# Side-chain changes in an antibody against a putative Se/S carrier protein

The target is the putative Se/S carrier protein-like domain-containing protein of Desulfosporosinus orientis, or possibly one domain of it: MQKEIIFTFYNTNHVIAAVEVLIKGDVPVKVMSIPSAISAGCGLCLRVMPENLTRAFEAFAGNQVAVQQVFFTEGGQYTAI

The starting binder is an antibody Fv: VH: QVQLVQSGAEVKKPGSSVKVSCKASGGSISDSPFSWVRQAPGQGLEWMGWIDPSDDSRNYAQKFQGRVIITADESSNTAYMELNSLKSEDTAVYYCAKDLDDNGGWIKSGSFLAFGIWGQGTMVTVSS VL: DIVLTQTPLSLPVSLGDQASISCRSSQSVLRSKGATSLHWYLQKPGQSPKLLIYKVSNRASGVPDRFSGSGSGTDFTLKISRVEAEDLGVYFCSQDLAGISTTFGAGTKLELK

Here is the predicted structure of the unmutated complex.
Amino acid sequence: MQKEIIFTFYNTNHVIAAVEVLIKGDVPVKVMSIPSAISAGCGLCLRVMPENLTRAFEAFAGNQVAVQQVFFTEGGQYTAI
Amino acid sequence: QVQLVQSGAEVKKPGSSVKVSCKASGGSISDSPFSWVRQAPGQGLEWMGWIDPSDDSRNYAQKFQGRVIITADESSNTAYMELNSLKSEDTAVYYCAKDLDDNGGWIKSGSFLAFGIWGQGTMVTVSS
Amino acid sequence: DIVLTQTPLSLPVSLGDQASISCRSSQSVLRSKGATSLHWYLQKPGQSPKLLIYKVSNRASGVPDRFSGSGSGTDFTLKISRVEAEDLGVYFCSQDLAGISTTFGAGTKLELK
Repeated sequence: MQKEIIFTFYNTNHVIAAVEVLIKGDVPVKVMSIPSAISAGCGLCLRVMPENLTRAFEAFAGNQVAVQQVFFTEGGQYTAI
Repeated sequence: QVQLVQSGAEVKKPGSSVKVSCKASGGSISDSPFSWVRQAPGQGLEWMGWIDPSDDSRNYAQKFQGRVIITADESSNTAYMELNSLKSEDTAVYYCAKDLDDNGGWIKSGSFLAFGIWGQGTMVTVSS
Repeated sequence: DIVLTQTPLSLPVSLGDQASISCRSSQSVLRSKGATSLHWYLQKPGQSPKLLIYKVSNRASGVPDRFSGSGSGTDFTLKISRVEAEDLGVYFCSQDLAGISTTFGAGTKLELK
């Protein structure tokens, strides 16, 4: 599995806002159902490539999007960061 | 030139499960997301969820969350949809479909989910 | 949770007529940088749906130019300049919310008078 970054959110409205912010910033994003290994406030999460982590944080900060947790994923394992 | 061929019709009892297969030929199932859409007799279309077979990421429609499992097997080039705890209202034709956009489910400016290729449909009848 | 409302639900026509089908969304489907994920399908009796128009106005491969799509914001239209017998069936609009969810309109049946 590729190394990727997972953002979790408090509710679905926060996910929608986050996706729109990332699209506006030209940050590729994948929406997916939360993996069973992760406990989060809503059933959806966002996935980005590691090289886009800084761009994603800048986009969220510049648009006041609240992120719940951030995970690093590698080989099917999830590590909170 | 990708073609999708689905498994045959099934008759099920309430409370049971069904697993429908969708085999691709002429292309890889990993090229774009694979969706399942159903249609009850005389009714409209209802999206159930998608899978990206390249990394096994999945997204289920809220109505089916907890009852649907969408999987893929790249070695057989086949996707599957399993629906559990069947009810009479689950009687429908179930379609698999491939997204026209081959970004592997990654969303960018201009990305969209438009189903360019459809399987022939699988009738699932739930009756006691 | 986007609801797509199609009008009319049934559209009786004579062959050669112009036909117009409306799809209205409960929220704007326009994305950042102008991308709009509003699509049209035709389902003929006993067949799978077939993609006609994607992203409002782009014809899918093999779709005749008598089909055209237009609209923005919440209001979208599919037009058929001269209805032919092979155009009869049920037309569905759909939207995808940036991969989060996909919904379909209830359909418009194009049928002979």

The site spans a target helix bearing Ile16, Glu20 and Ile23, a strand from Val29 to Ser33, and nearby Leu44 and Arg47. Initially, heavy-chain CDR-H2 and CDR-H3 meet mainly the strand, and the light chain mainly the helix. Numbering is sequential along each chain. All structures and binding outcomes are computed, not measured.

## 1. Light-chain 30 and 34

With arginine in place of light-chain Leu30 and alanine in place of Gly34, the variant is predicted to bind better than the start. Alanine's added methyl reaches target Lys24, while position 30 remains without steady contact. Heavy-chain Asn59 also gains a hydrogen bond to target Ser33. Both changes carry forward.

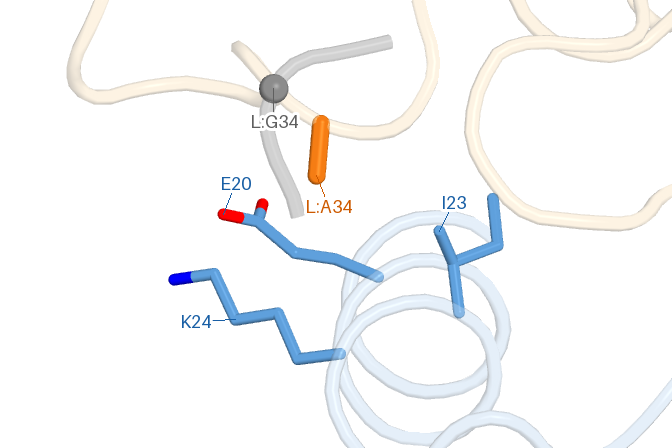
Alanine in place of light-chain Gly34 near target Glu20, Ile23 and Lys24, with old side chains gray, new ones orange and target residues blue. Dashes in these pictures mark polar contacts in a single prediction; the text goes by what most predictions agree on, which may be fewer bonds.

## 2. Heavy-chain 58 and 106, light-chain 32 and 100

This variant has asparagine in place of heavy-chain Arg58, phenylalanine in place of Trp106, leucine in place of light-chain Ser32 and tyrosine in place of Ile100. It is predicted to bind worse. Tryptophan covers a broad target patch from Pro28 to Lys30 and Arg47 to Met49; the smaller ring keeps only Lys30. Light-chain Leu32 gains target Ile16, but Tyr100 loses it.

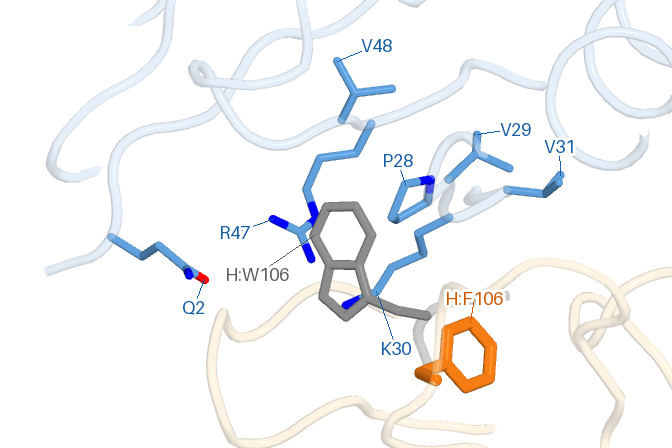
Phenylalanine in place of heavy-chain Trp106 near target Pro28, Lys30 and Arg47.

## 3. Heavy-chain 55, 57 and 106, light-chain 34

Glycine in place of heavy-chain Asp55, lysine in place of Ser57, phenylalanine in place of Trp106 and arginine in place of light-chain Ala34 give a large predicted loss. No reliable pose emerges. Heavy-chain Asp55 normally forms salt bridges with target Lys30 and Arg47, so removing its charge and adding a lysine nearby plausibly turns attraction into repulsion.

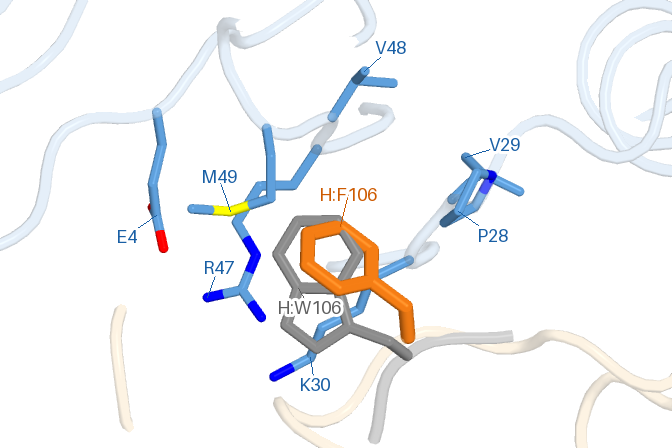
Phenylalanine in place of heavy-chain Trp106 near target Val29, Lys30 and Met49.

## 4. Heavy-chain 109, light-chain 30

Threonine in place of heavy-chain Ser109 and leucine in place of light-chain Arg30 leave predicted binding about level. The restored leucine rests against target Ile16 and Glu20, but light-chain Ala34 leaves Lys24, and heavy-chain Thr109 makes no lasting contact. The exchanges may cancel, and the running best stands.

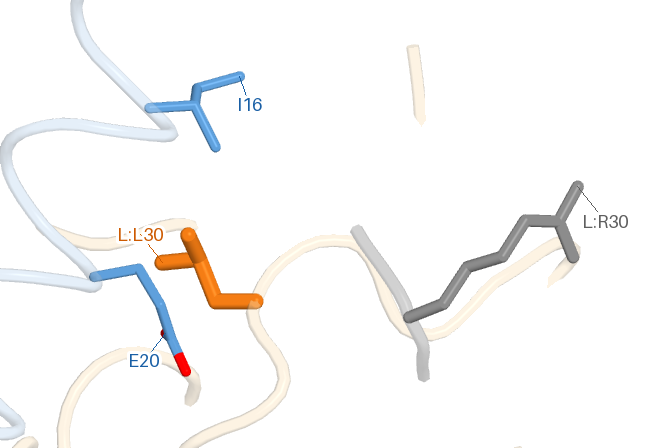
Leucine in place of light-chain Arg30 near target Ile16 and Glu20.

## 5. Heavy-chain 55 and 104, light-chain 97

With glutamate in place of heavy-chain Asp55, alanine in place of Gly104 and phenylalanine in place of light-chain Leu97, the prediction hardly moves. The longer acid preserves the salt bridges to target Lys30 and Arg47, and phenylalanine adds Glu20 to the existing Ile16 contact. Heavy-chain Ala104 gains a backbone hydrogen bond to target Lys30, while Ser57 loses its bond there. None is kept.

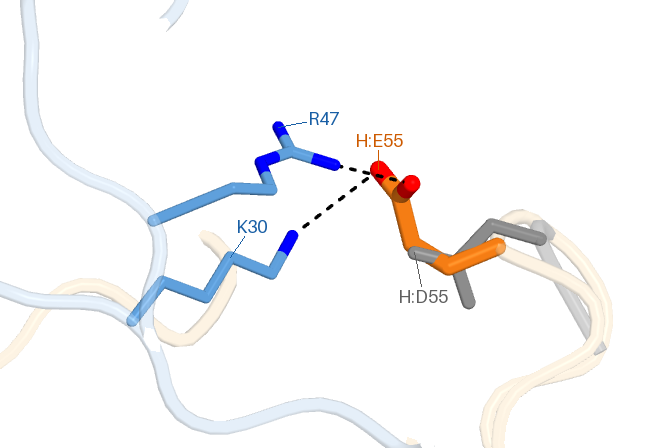
Glutamate in place of heavy-chain Asp55 near target Lys30 and Arg47.

## 6. Heavy-chain 57, 108 and 112

Phenylalanine in place of heavy-chain Ser57, leucine in place of Lys108 and serine in place of Phe112 come out behind in the prediction. The pose is uncertain. The original residues respectively hydrogen-bond to target Lys30, lie against Pro28 and cover Ile23. Losing the hydroxyl or the hydrophobic cover could account for the decline.

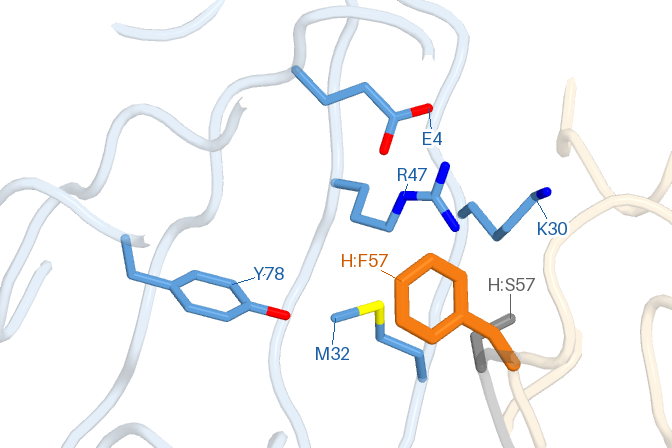
Phenylalanine in place of heavy-chain Ser57 near target Lys30, Met32 and Arg47.

## 7. Heavy-chain 106, light-chain 98

Phenylalanine in place of heavy-chain Trp106, with threonine in place of light-chain Ala98, is predicted to bind worse. The smaller ring holds much of its patch but loses target Glu4 and Arg47. Threonine settles against target Val19, while light-chain Leu97 leaves Ile16. Either the reduced aromatic surface or the disturbed CDR-L3 packing may be responsible.

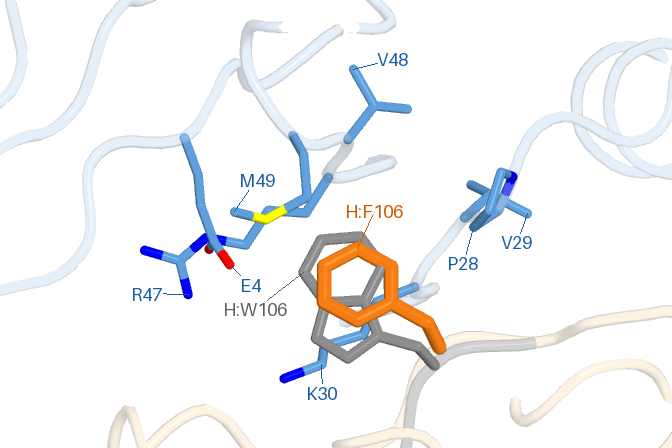
Phenylalanine in place of heavy-chain Trp106 near target Glu4, Lys30 and Arg47.

## 8. Heavy-chain 57, 104 and 106, light-chain 100

Here aspartate stands in place of heavy-chain Ser57, tryptophan in place of Gly104, arginine in place of Trp106 and phenylalanine in place of light-chain Ile100. The predicted loss is large, with no dependable pose. Arginine puts positive charge where an aromatic ring lay against target Lys30 and Arg47, a likely mismatch that the added tryptophan evidently does not offset.

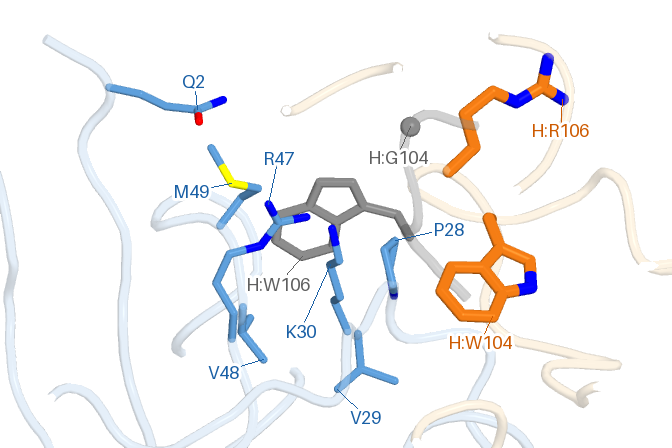
Arginine in place of heavy-chain Trp106 and tryptophan in place of Gly104 near target Lys30 and Arg47.

## 9. Light-chain 33 and 97

Glutamine in place of light-chain Lys33 and phenylalanine in place of Leu97 score level with the running best in the prediction. The lysine only grazes target Glu20, so its removal probably costs little. Phenylalanine again spans target Ile16 and Glu20, but contacts with Val31 and Lys24 lapse elsewhere. Neither change is retained.

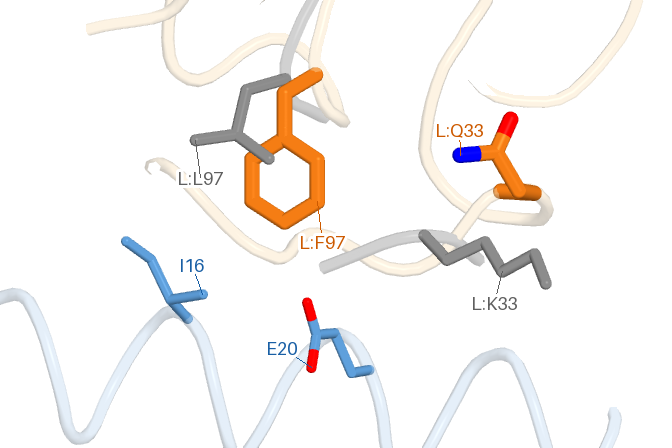
Phenylalanine in place of light-chain Leu97 and glutamine in place of Lys33 near target Ile16 and Glu20.

## 10. Heavy-chain 58, light-chain 97

Threonine in place of heavy-chain Arg58 and isoleucine in place of light-chain Leu97 yield a predicted gain. Threonine keeps a backbone hydrogen bond to target Ser33, and isoleucine stays on Ile16. Heavy-chain Asp55 moves away from the like-charged target Glu4, possibly easing repulsion, though it loses its Lys30 salt bridge. Heavy-chain Ser54 now hydrogen-bonds to that lysine. This becomes the running best.

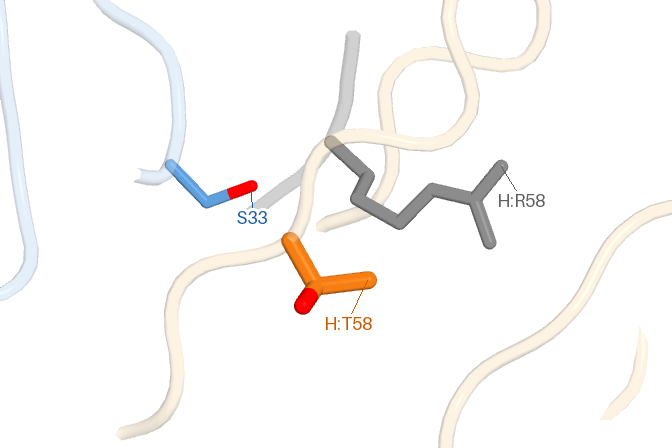
Threonine in place of heavy-chain Arg58 near target Ser33.

## 11. Heavy-chain 50, 52 and 59, light-chain 100

The variant with isoleucine in place of both heavy-chain Trp50 and Asp52, tryptophan in place of Asn59 and serine in place of light-chain Ile100 comes out behind in the prediction. The pose shifts. Heavy-chain position 50 loses target Val31, and position 52 its salt bridge to Lys30, while light-chain Ser100 cannot reach Leu44. The new tryptophan's packing on target Val31, Met32 and Leu44 apparently cannot compensate.

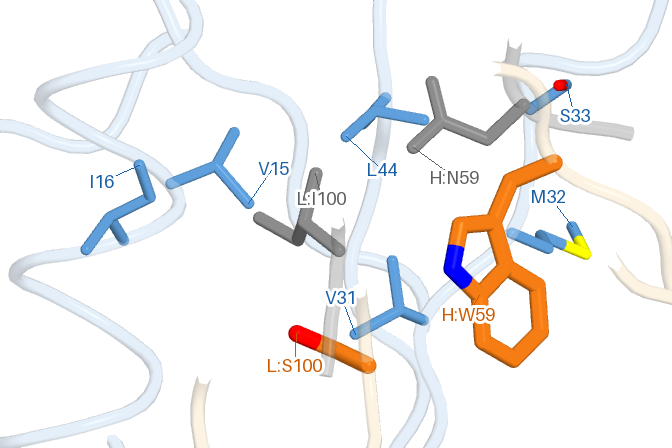
Serine in place of light-chain Ile100 and tryptophan in place of heavy-chain Asn59 near target Val31, Met32 and Leu44.

## 12. Heavy-chain 54 and 109

Threonine in place of heavy-chain Ser54 and aspartate in place of Ser109 bring a predicted loss. Threonine keeps a hydroxyl but loses the hydrogen bond to target Lys30, perhaps because its methyl alters the fit. Position 109 only brushes target Ile23 before and after, offering little explanation.

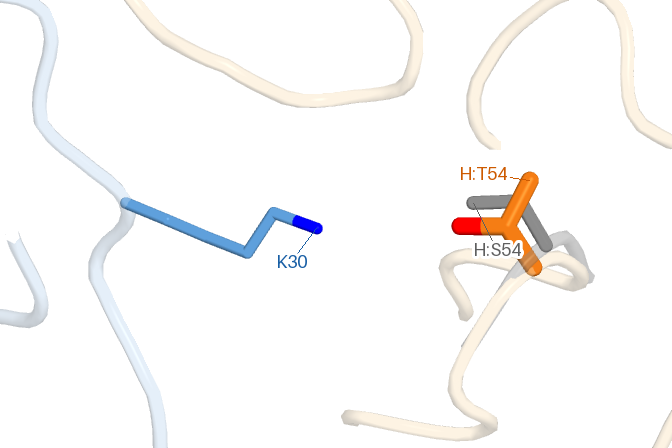
Threonine in place of heavy-chain Ser54 near target Lys30.

## 13. Heavy-chain 57, light-chain 97

With glutamine in place of heavy-chain Ser57 and tyrosine in place of light-chain Ile97, the design is predicted to bind worse. Glutamine extends to target Lys30 and Arg47, and tyrosine trades Ile16 packing for a hydrogen bond to Glu20. The pose moves and heavy-chain Trp50 leaves target Val31, suggesting that the larger residues displace useful hydrophobic contacts.

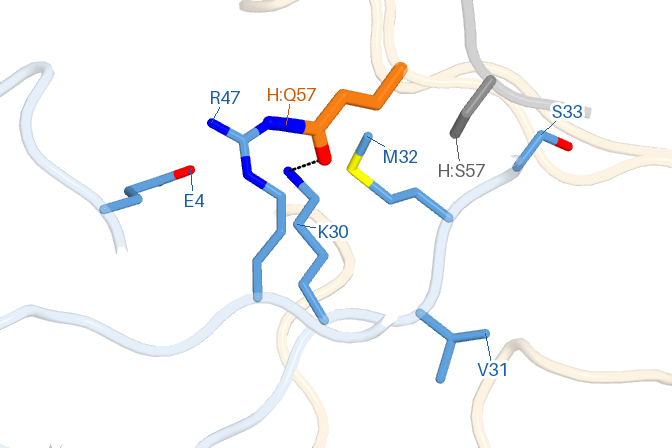
Glutamine in place of heavy-chain Ser57 near target Lys30, Met32 and Arg47.

## 14. Heavy-chain 52 and 107, light-chain 98

Glutamate in place of heavy-chain Asp52, leucine in place of Ile107 and histidine in place of light-chain Ala98 score below the running best in the prediction. Despite its matching charge, glutamate loses the salt bridge to target Lys30. Leucine keeps the backbone bond to target Val29 but releases Ile23, and histidine exchanges Ile16 for Ile23. Side-chain length and branching appear to matter here.

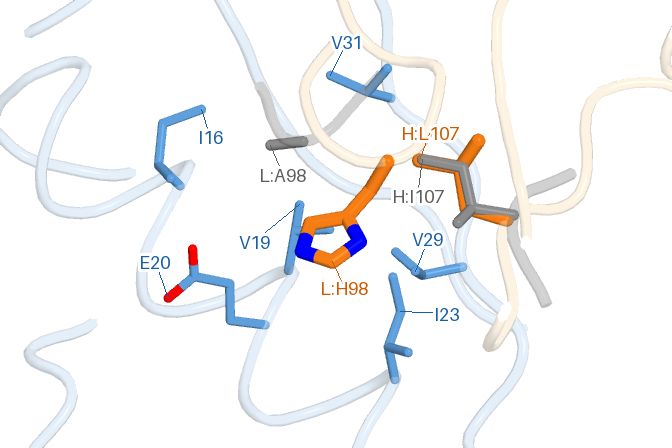
Leucine in place of heavy-chain Ile107 and histidine in place of light-chain Ala98 near target Val19, Ile23 and Val29.

## 15. Heavy-chain 57 and 106

Phenylalanine in place of heavy-chain Ser57 and leucine in place of Trp106 are predicted to bind far worse. The binder cannot be placed reliably. Leucine is probably too small for tryptophan's broad patch, and phenylalanine may crowd the space serine occupies beside target Met32 and Ser33.

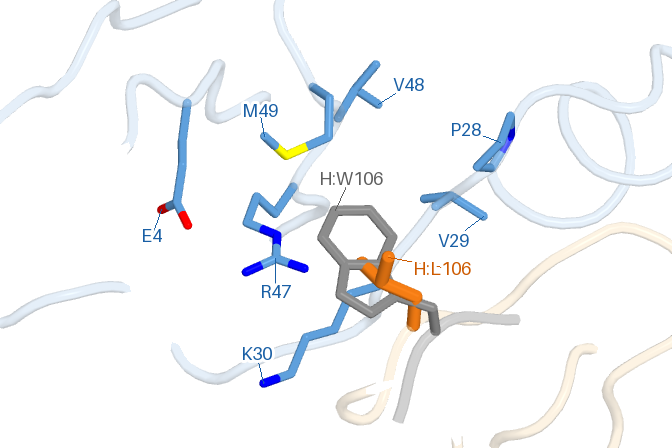
Leucine in place of heavy-chain Trp106 near target Pro28, Lys30 and Arg47.

## 16. Heavy-chain 109, light-chain 31, 33 and 96

Aspartate in place of both heavy-chain Ser109 and light-chain Arg31, asparagine in place of light-chain Lys33 and serine in place of Asp96 come out ahead in the prediction. None makes substantial target contact, so the effect may be indirect. Heavy-chain Ile107 gains target Val19 and Val31, and Thr58 pairs backbones with Ser33. All are kept, including heavy-chain Asp109, whose presence here suggests that Thr54 caused the loss in variant 12.

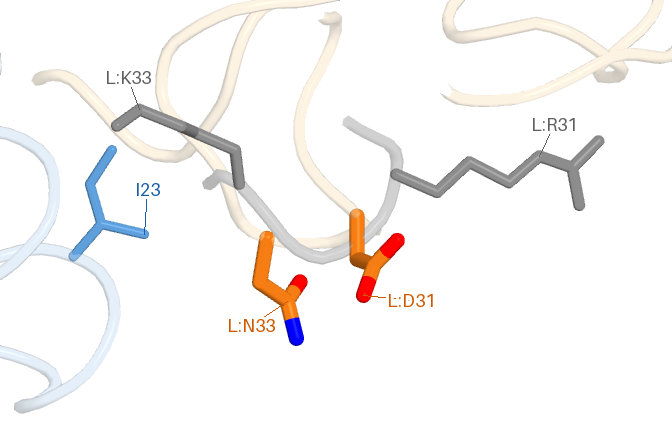
Asparagine in place of light-chain Lys33 and aspartate in place of Arg31 near target Ile23.

## 17. Heavy-chain 31 and 33, light-chain 30

Asparagine in place of heavy-chain Asp31, alanine in place of Pro33 and glutamine in place of light-chain Arg30 produce a predicted gain. No new side chain steadily touches the target, so direct contacts do not explain it. The loops may settle differently: heavy-chain Trp50 and Ser57 engage target Lys30, and Trp106 reaches Arg47. The changes carry forward.

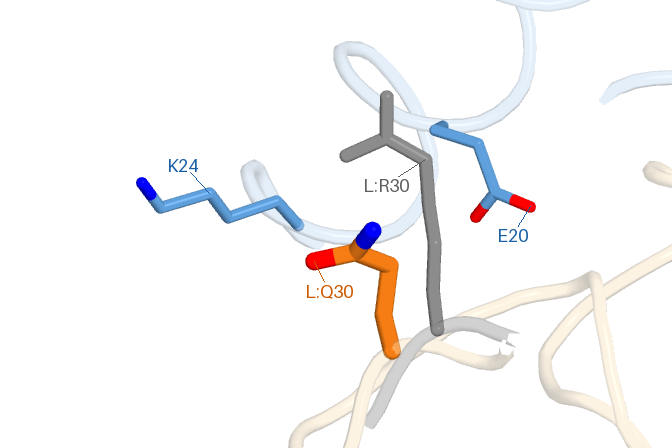
Glutamine in place of light-chain Arg30 near target Glu20 and Lys24.

## 18. Heavy-chain 57 and 105, light-chain 97

Glutamate in place of heavy-chain Ser57, arginine in place of Gly105 and valine in place of light-chain Ile97 cause a large predicted loss. Glutamate loses serine's hydrogen bond to target Lys30 without forming a salt bridge, and arginine brings like charge near that lysine. Valine still meets target Ile16. Backbone bonds to target Ser33 and Glu20 disappear, suggesting a wider disturbance.

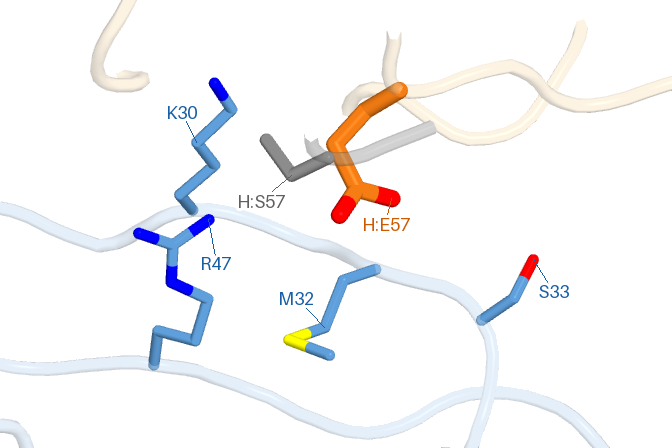
Glutamate in place of heavy-chain Ser57 near target Lys30, Met32 and Ser33.

## What the predictions favor

Variant 17 is the best overall, predicted to bind far better than the start, with a confidently modelled interface: VH: QVQLVQSGAEVKKPGSSVKVSCKASGGSISNSAFSWVRQAPGQGLEWMGWIDPSDDSTNYAQKFQGRVIITADESSNTAYMELNSLKSEDTAVYYCAKDLDDNGGWIKDGSFLAFGIWGQGTMVTVSS VL: DIVLTQTPLSLPVSLGDQASISCRSSQSVQDSNAATSLHWYLQKPGQSPKLLIYKVSNRASGVPDRFSGSGSGTDFTLKISRVEAEDLGVYFCSQSIAGISTTFGAGTKLELK

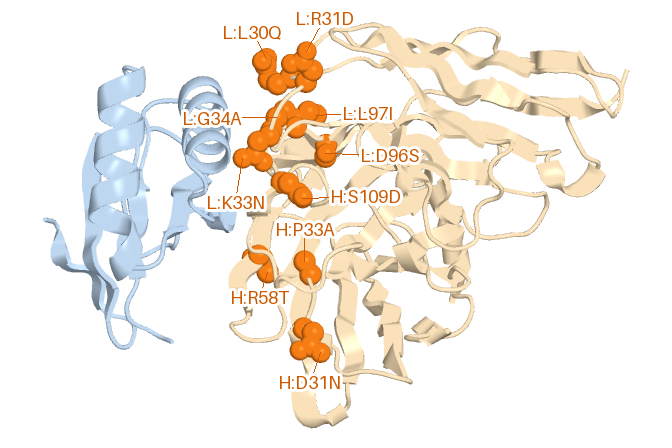
The final complex, with the target pale blue, the binder pale orange and side chains that differ from the start as orange spheres.

Because changes came in groups, individual preferences are inferences. The predictions favor acids facing target Lys30 and Arg47: aspartate at heavy-chain 52, and aspartate or glutamate at 55. They also favor tryptophan at heavy-chain 106, spread across the adjoining patch, and a small serine at 57. Every variant replacing either falls behind.

Along the target strand, heavy-chain Ile107 and Thr58 pair backbones with Val29 and Ser33, while Trp50 lies against Lys30. The helix appears to suit compact hydrophobic residues, with light-chain Ile97, Ala98 and Ile100 gathered around target Ile16, and Ile100 extending to Val31 and Leu44. Light-chain Thr36 hydrogen-bonds to target Glu20.

The predictions argue against adding positive charge near target Lys30, shrinking heavy-chain 106, or enlarging heavy-chain 57 or light-chain 98. The gains instead come from conservative or peripheral changes that leave the central side chains in place.